The target is a DUF1292 domain-containing protein from Bacillota.

Target sequence: MDKIKFTFEETGENVVFCVLGNTQVNEVAYILVVDENEIEDEDMTAYILKATEADDMDIIYEIVDNDEELSVVVPILEKFLDDFEIEL

Starting nanobody, numbered sequentially along the chain: QLQLQESGPGLVKPSETLSLTCTVSGGSILSNLVYWGWIRQPPGKGLEWIGHILRRTIPKYNPSLENRVTISVDTSKNQFSLKLSSVTAADTAVYYCARRPFVSKRLQHRGQGTLVTVSS

Predicted starting complex, target first:
């Protein structure tokens, strides 16, 4: 399973994310991730990260948190999760 | 701790609109990649999924109800709502609001439910 290290800017907390899926929209790369420590938890928190080229050749991952971007990428990335039905 | 609480009228007349609100406490309704939704249970029947919404932008509704259902979010009050138009006696049920993380197949948190009766 692909993994990445990420640091939350607000808290400085480090996390290891497992990558569940990826896509590219208008040449922007997006990845769907979950905290590796939560992967079997009922309250698993997922994020969508986008790769942003900083300055030079550095690539920075940022959490996507605006409604417009989410409305485009969520339907695409959700297909990586379509292997099961929602239980009531 | 996260809690969801339904509110709204318990009696609705036929042909009118059923309107319910879910108040979320102990967490933000804008939590990333979480669906906020509604389910119902008619008397003597099983649970029926009504629909859900991710944040403010991606609603999805049960095809059998989609022409009559609107789910919306009020971020300033940390609430989301259900409107079901043109109700009949078949819409009498206990209505629950619920939270489902995007990556989970189960609705994990729901309110205690509120009975809505459609009657003249």

All structures and binding effects described here are computed estimates that have not been tested by experiment.

Round 1 changes the binder's asparagine 32 to serine, proline 59 to threonine and arginine 100 to tryptophan. Asn32, in CDR1, hydrogen-bonds to the backbone of target Val64; Pro59, in CDR2, has no steady contact; and Arg100, in CDR3, rests on target Ile86. Built from the starting design, the variant is predicted to be the stronger binder and becomes the reference, the design on which later substitutions are made. Ser32 only grazes target Thr45 and Ala46, and neither Thr59 nor Trp100 holds a contact. The gain may be indirect, since binder Arg55 acquires a salt bridge to target Asp65, while binder Ile39 and Ile58 settle against target Leu88 and Leu70, respectively.

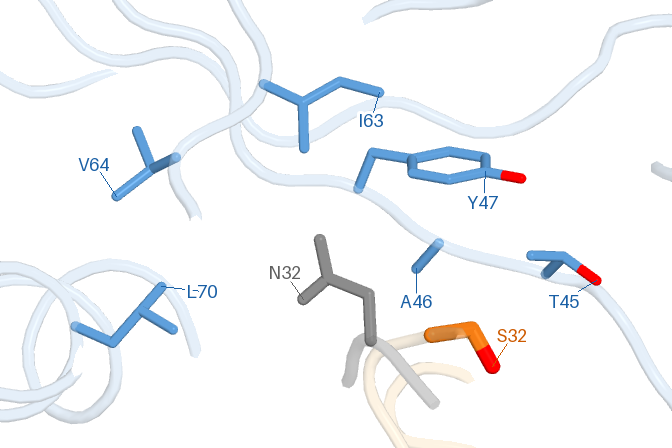
Asparagine 32 to serine near target Thr45, Ala46 and Val64, with the old side chain gray, the new one orange and target residues blue. Each close-up shows one of several predicted models, with close polar atoms joined by dashes; the text follows the consensus of the predictions, so the two can differ.

Round 2 takes tyrosine 35 to threonine and arginine 106 to asparagine. Tyr35, in CDR1, hydrogen-bonds to target Glu78, and Arg106, in CDR3, brushes target Glu42. Introduced into the reference, the pair is a predicted setback for binding and is dropped. Neither new residue keeps a steady contact. Threonine is probably too short to reach the glutamate, and losing a positive charge beside an acidic surface may add to the cost.

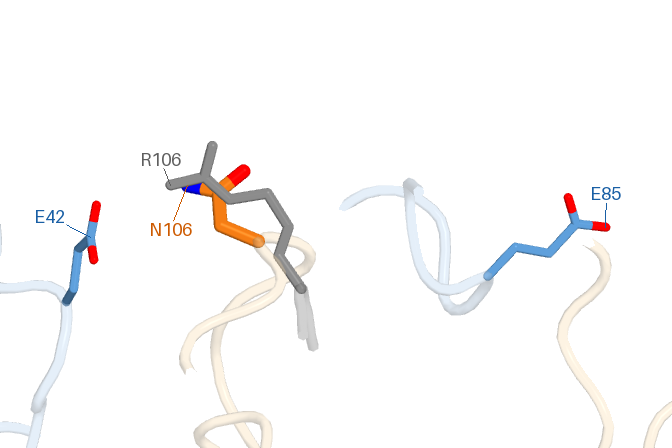
Arginine 106 to asparagine, with target Glu42 and Glu85.

Round 3 converts arginine 55 to glycine and returns tryptophan 100 to arginine. Trp100 has no steady partner, whereas Arg55, in CDR2, forms salt bridges with target Asp65 and Asp67, hydrogen-bonds to the Asp65 backbone and lies against Leu70. The substitutions compromise predicted affinity, so the reference stands. Arg100 regains target Ile86, but Gly55 scarcely reaches target Asp67. Binder Arg56 also loses its salt bridge to that aspartate, and new hydrogen bonds from the loop apparently fail to replace the charge pairing.

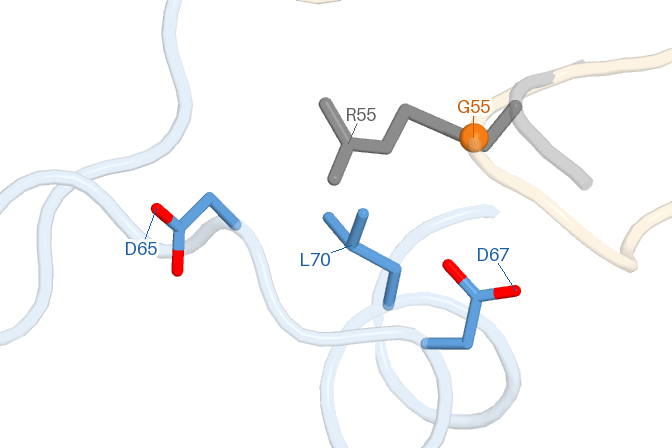
Arginine 55 to glycine, with target Asp65, Asp67 and Leu70.

Round 4 changes serine 31 to arginine, serine 32 to phenylalanine and isoleucine 58 to phenylalanine. The CDR1 serines lightly touch the target between Thr45 and Tyr47, and Ile58, in CDR2, sits on the target helix at Leu70, Ser71 and Val74. The expected effect is that binding gets weaker, and the variant is set aside. Yet Arg31 hydrogen-bonds to target Thr45, Phe32 meets target Tyr47, Ile48, Val64 and Leu70, and Phe58 keeps the isoleucine's partners. These contacts do not explain the loss.

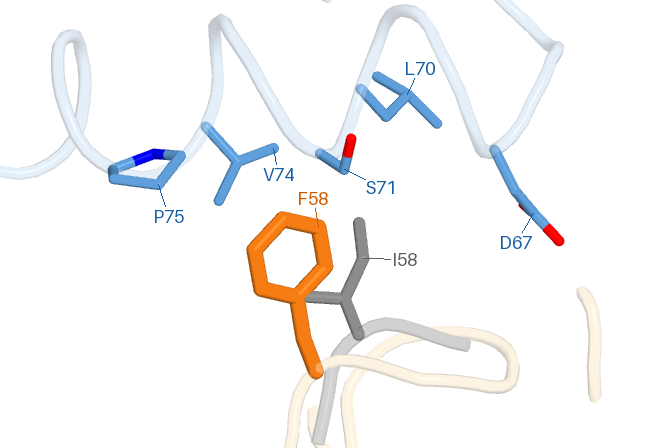
Isoleucine 58 to phenylalanine, with target Leu70, Ser71 and Val74.

Round 5 enlarges leucine 33 to phenylalanine and valine 103 to tryptophan. Leu33, in CDR1, lies against target Ala46, Tyr47 and Ile48, while Val103, in CDR3, nestles among target Leu20, Val34, Met44 and Leu81. This variant is modeled as a far weaker binder than the reference and is discarded. It cannot be placed reliably on the target, so its contacts are unknown. Plausibly, at least one of these hydrophobic sites lacks room for an aromatic ring.

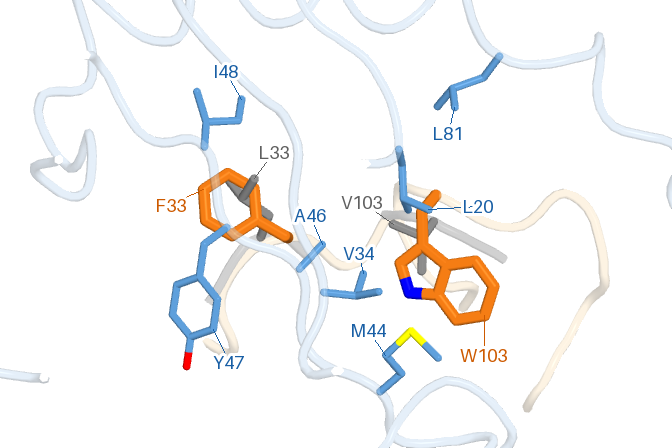
Valine 103 to tryptophan and leucine 33 to phenylalanine, with target Leu20, Val34, Met44 and Ile48.

Round 6 combines leucine 33 to proline, proline 101 to asparagine and phenylalanine 102 to glutamate. Leu33 covers target Ala46 to Ile48; in CDR3, Pro101 skims target Glu42 to Met44, and Phe102 presses against target Leu32, Val74, Glu78 and Leu81. Together the substitutions are a large setback for predicted binding and are not kept. No dependable arrangement of the complex emerges. A carboxylate would probably suit neither the target's leucines nor its Glu78, though moving prolines into and out of the loops could also distort them.

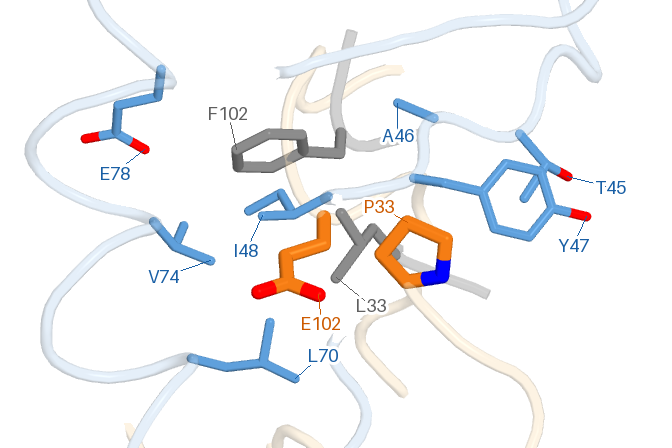
Phenylalanine 102 to glutamate and leucine 33 to proline, with target Ala46, Ile48, Val74 and Glu78.

Round 7 changes arginine 55 to lysine and isoleucine 58 to tyrosine. Arg55 pairs with target Asp65 and Asp67, and Ile58 covers target Leu70, Ser71 and Val74. The substitutions leave predicted affinity about the same, and the reference is retained. Lys55 keeps the salt bridge to target Asp65 and the contact with Leu70, while Tyr58 shifts to target Val74, Pro75 and Glu78, hydrogen-bonding to the last. Either both replacements are tolerated or their effects offset each other.

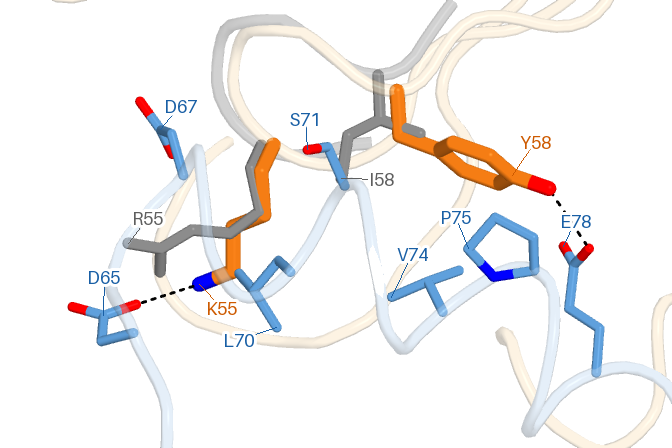
Isoleucine 58 to tyrosine and arginine 55 to lysine, with target Asp65, Leu70, Val74 and Glu78.

Round 8 takes serine 32 to phenylalanine and tyrosine 35 to histidine. Ser32 grazes target Thr45 and Ala46, and Tyr35 hydrogen-bonds to target Glu78. Binding is expected to weaken, so neither is carried forward. Phe32 finds target Tyr47, Ile63 and Asp65, but His35 makes only marginal contact with the glutamate. As in round 2, the lost hydrogen bond is a likely cost, although Phe32 also appears in round 4 and may share the blame.

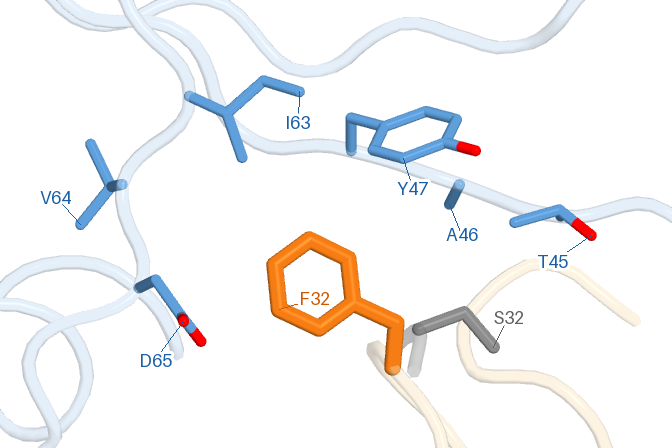
Serine 32 to phenylalanine, with target Tyr47, Ile63 and Asp65.

Round 9 changes histidine 52 to valine and lysine 105 to threonine. His52, in CDR2, has no steady contact, and Lys105, in CDR3, leans on target Phe84. The variant is predicted to bind about as well as the reference, which stays in place. Val52 likewise finds no partner, while Thr105 touches target Phe84 and Glu85, and binder Lys60 gains a salt bridge to target Glu78. The preserved packing may explain why little changes.

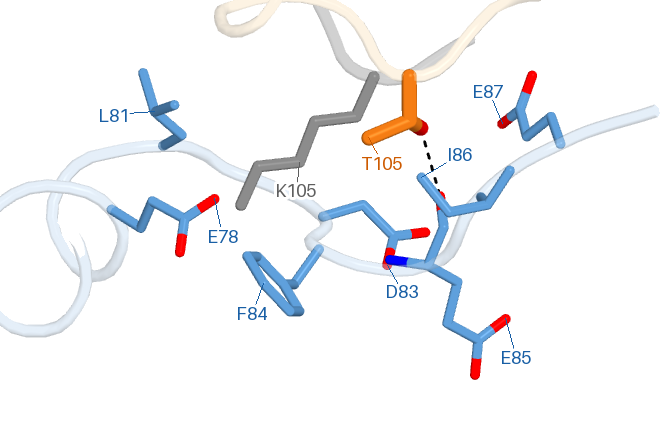
Lysine 105 to threonine, with target Phe84 and Glu85.

Round 10 converts arginine 56 to tryptophan and isoleucine 58 to proline, both in CDR2. Arg56 forms a salt bridge with target Asp67, and Ile58 rests further along the same helix. The pair is a setback for computed binding and is dropped. Trp56 hydrogen-bonds to target Asp67 and takes over Leu70, Ser71 and Val74, but Pro58 loses contact and binder Arg55 releases target Asp65. The rearranged loop seems to give up more in charge pairing than it recovers in packing.

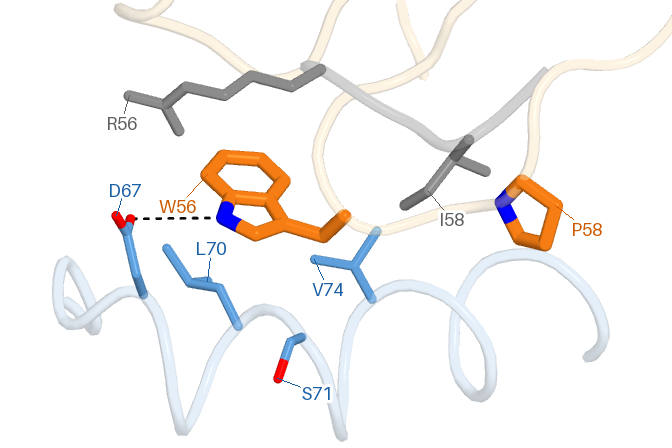
Arginine 56 to tryptophan and isoleucine 58 to proline, with the old binder laid onto the new pose beside target Asp67, Leu70, Ser71 and Val74.

Round 11 changes serine 104 to lysine and glutamine 108 to aspartate in CDR3. Ser104 brushes target Glu42, against which Gln108 also rests. The substitutions boost predicted affinity, and both enter the reference. Lys104 lies against target Met44, whereas Asp108 only skims target Asp43, which loses its salt bridge to binder Arg99. Lysine's long chain and positive charge plausibly suit this acidic loop, but its contribution is not isolated.

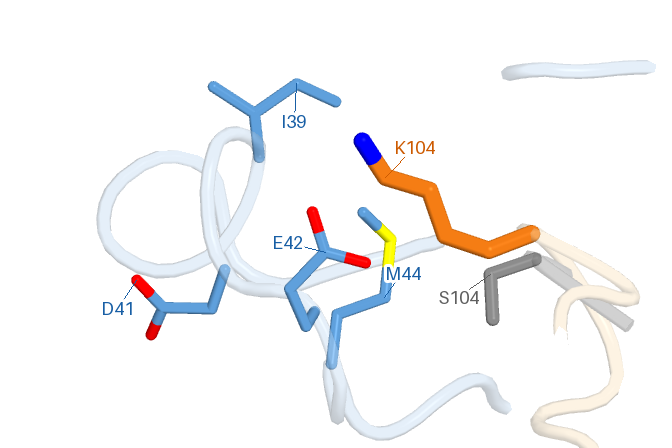
Serine 104 to lysine, with target Asp41, Glu42 and Met44.

Round 12 pairs tyrosine 35 to histidine with arginine 106 to aspartate. Tyr35 still bonds to target Glu78, and Arg106 now forms a salt bridge with target Glu85. The expected effect is much weaker binding, and the reference stands. His35 again loses the hydrogen bond, and Asp106 sits close to target Glu42 and Glu87. Repulsion between like charges probably compounds the loss.

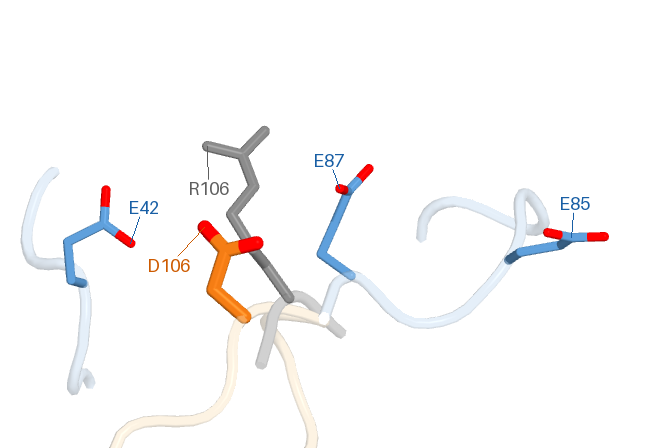
Arginine 106 to aspartate, with target Glu42, Glu85 and Glu87.

Round 13 changes leucine 54 to glutamate, arginine 55 to histidine and arginine 99 to tyrosine. In CDR2, Leu54 contacts target Val74 and Arg55 bridges target Asp65 and Asp67; in CDR3, Arg99 grazes target Asp43. The variant is predicted to be by far the weaker binder and is discarded. Its position on the target is uncertain, but adding an acid while removing an arginine would be expected to disfavor an already acidic surface.

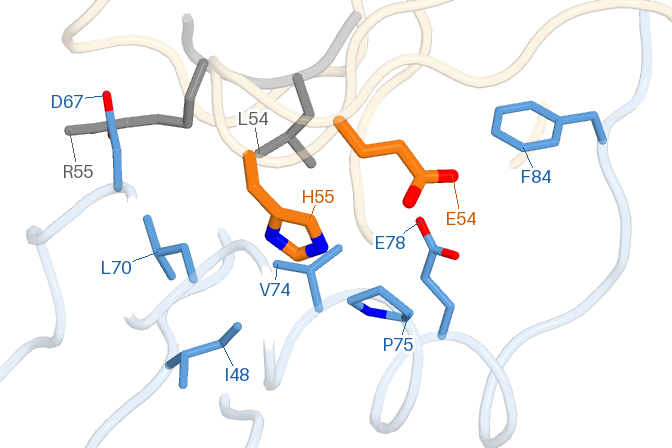
Arginine 55 to histidine and leucine 54 to glutamate, with the variant laid onto the earlier design's pose beside target Asp67, Leu70, Val74 and Glu78.

Round 14 takes arginine 56 to leucine and isoleucine 58 to threonine. Arg56 pairs with target Asp67, and Ile58 covers target Leu70, Ser71 and Val74. In this binder the pair is a predicted setback and is not adopted. Leu56 merely brushes target Asp67, as Thr58 does target Ser71. The likely cause is the loss of a salt bridge and of hydrophobic packing, with nothing gained in return.

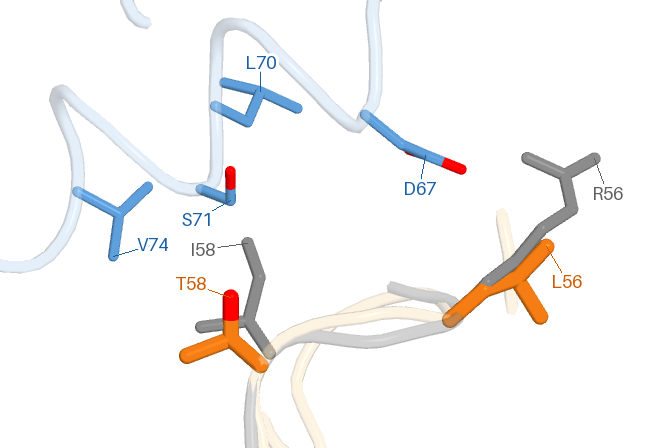
Isoleucine 58 to threonine and arginine 56 to leucine, with target Asp67, Leu70, Ser71 and Val74.

Round 15 combines tyrosine 35 to phenylalanine, isoleucine 58 to tryptophan and lysine 105 to tyrosine. Tyr35 bonds to target Glu78, Ile58 sits on the target helix, and Lys105 contacts target Leu81 and Phe84 while pairing backbone to backbone with Glu85. The substitutions severely compromise predicted affinity and are dropped. No trustworthy binding geometry is available to explain this. Phenylalanine lacks the hydroxyl that bonds the glutamate, and the added rings may crowd the interface.

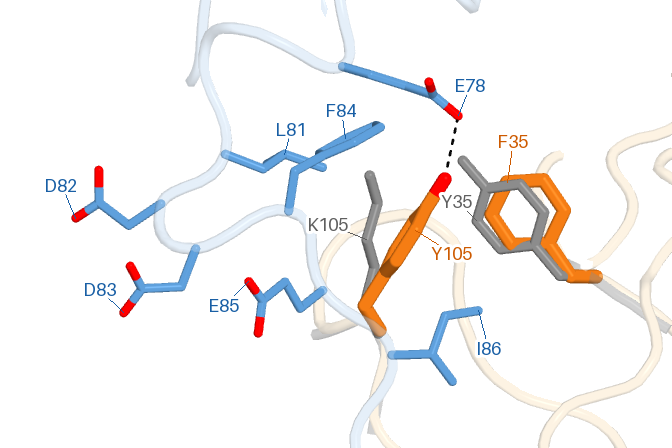
Lysine 105 to tyrosine and tyrosine 35 to phenylalanine, with target Glu78, Leu81, Phe84 and Glu85.

Round 16 returns serine 32 to asparagine and changes lysine 105 to arginine. Ser32 grazes target Thr45, and Lys105 engages target Leu81, Phe84 and the Glu85 backbone. Binding is expected to get stronger, and the variant becomes the reference. Asn32 rests more fully on target Thr45. Arg105 keeps the lysine's contacts and adds a salt bridge to target Glu78, a hydrogen bond to the Asp82 backbone and packing against Asp83. Its guanidinium group offers a plausible explanation, although the two substitutions are not tested separately.

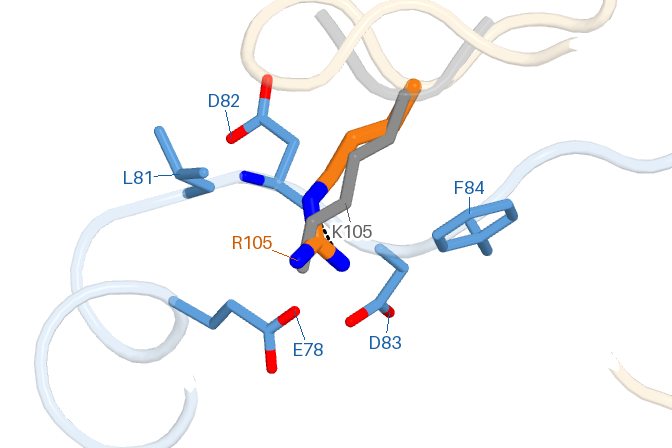
Lysine 105 to arginine, with target Glu78, Leu81, Asp82, Asp83 and Phe84.

The round 16 variant is the best of the series, differing from the start by Thr59, Trp100, Lys104, Arg105 and Asp108. It is predicted to bind far better than the starting design, with moderate confidence in the modeled interface.

Final sequence: QLQLQESGPGLVKPSETLSLTCTVSGGSILSNLVYWGWIRQPPGKGLEWIGHILRRTITKYNPSLENRVTISVDTSKNQFSLKLSSVTAADTAVYYCARWPFVKRRLDHRGQGTLVTVSS

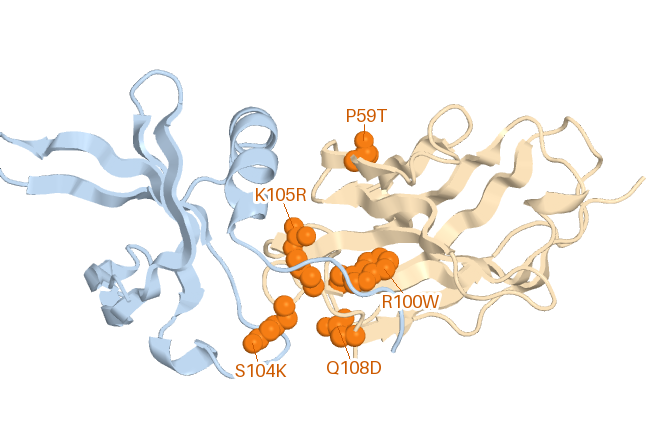
The whole final complex, with the target pale blue, the binder pale orange and side chains that differ from the start as orange spheres.

The predictions favor a binder that surrounds closely fitted hydrophobic contacts with positive charge. Binder Leu33 lies on target Ala46 and Ile48, binder Phe102 on target Leu32, Val74 and Leu81, and binder Val103 on target Leu20, Met44 and Leu81. Binder Ile58 covers the target helix, where tyrosine also appears tolerable, and in the final model binder Trp100 meets target Phe84 and Ile86. Long basic side chains suit binder positions 55 and 56, facing target Asp65 and Asp67, and positions 104 to 106, facing target Glu42, Glu78 and Glu85. Binder position 35 favors tyrosine, which can hydrogen-bond to target Glu78.

The predictions disfavor variants that replace binder Tyr35, remove the positive charge at 55, 56 or 106, place acids at 54, 102 or 106, put phenylalanine at 32, or enlarge 33 and 103 together. Because every round alters several residues, each of these preferences is an inference from combined substitutions.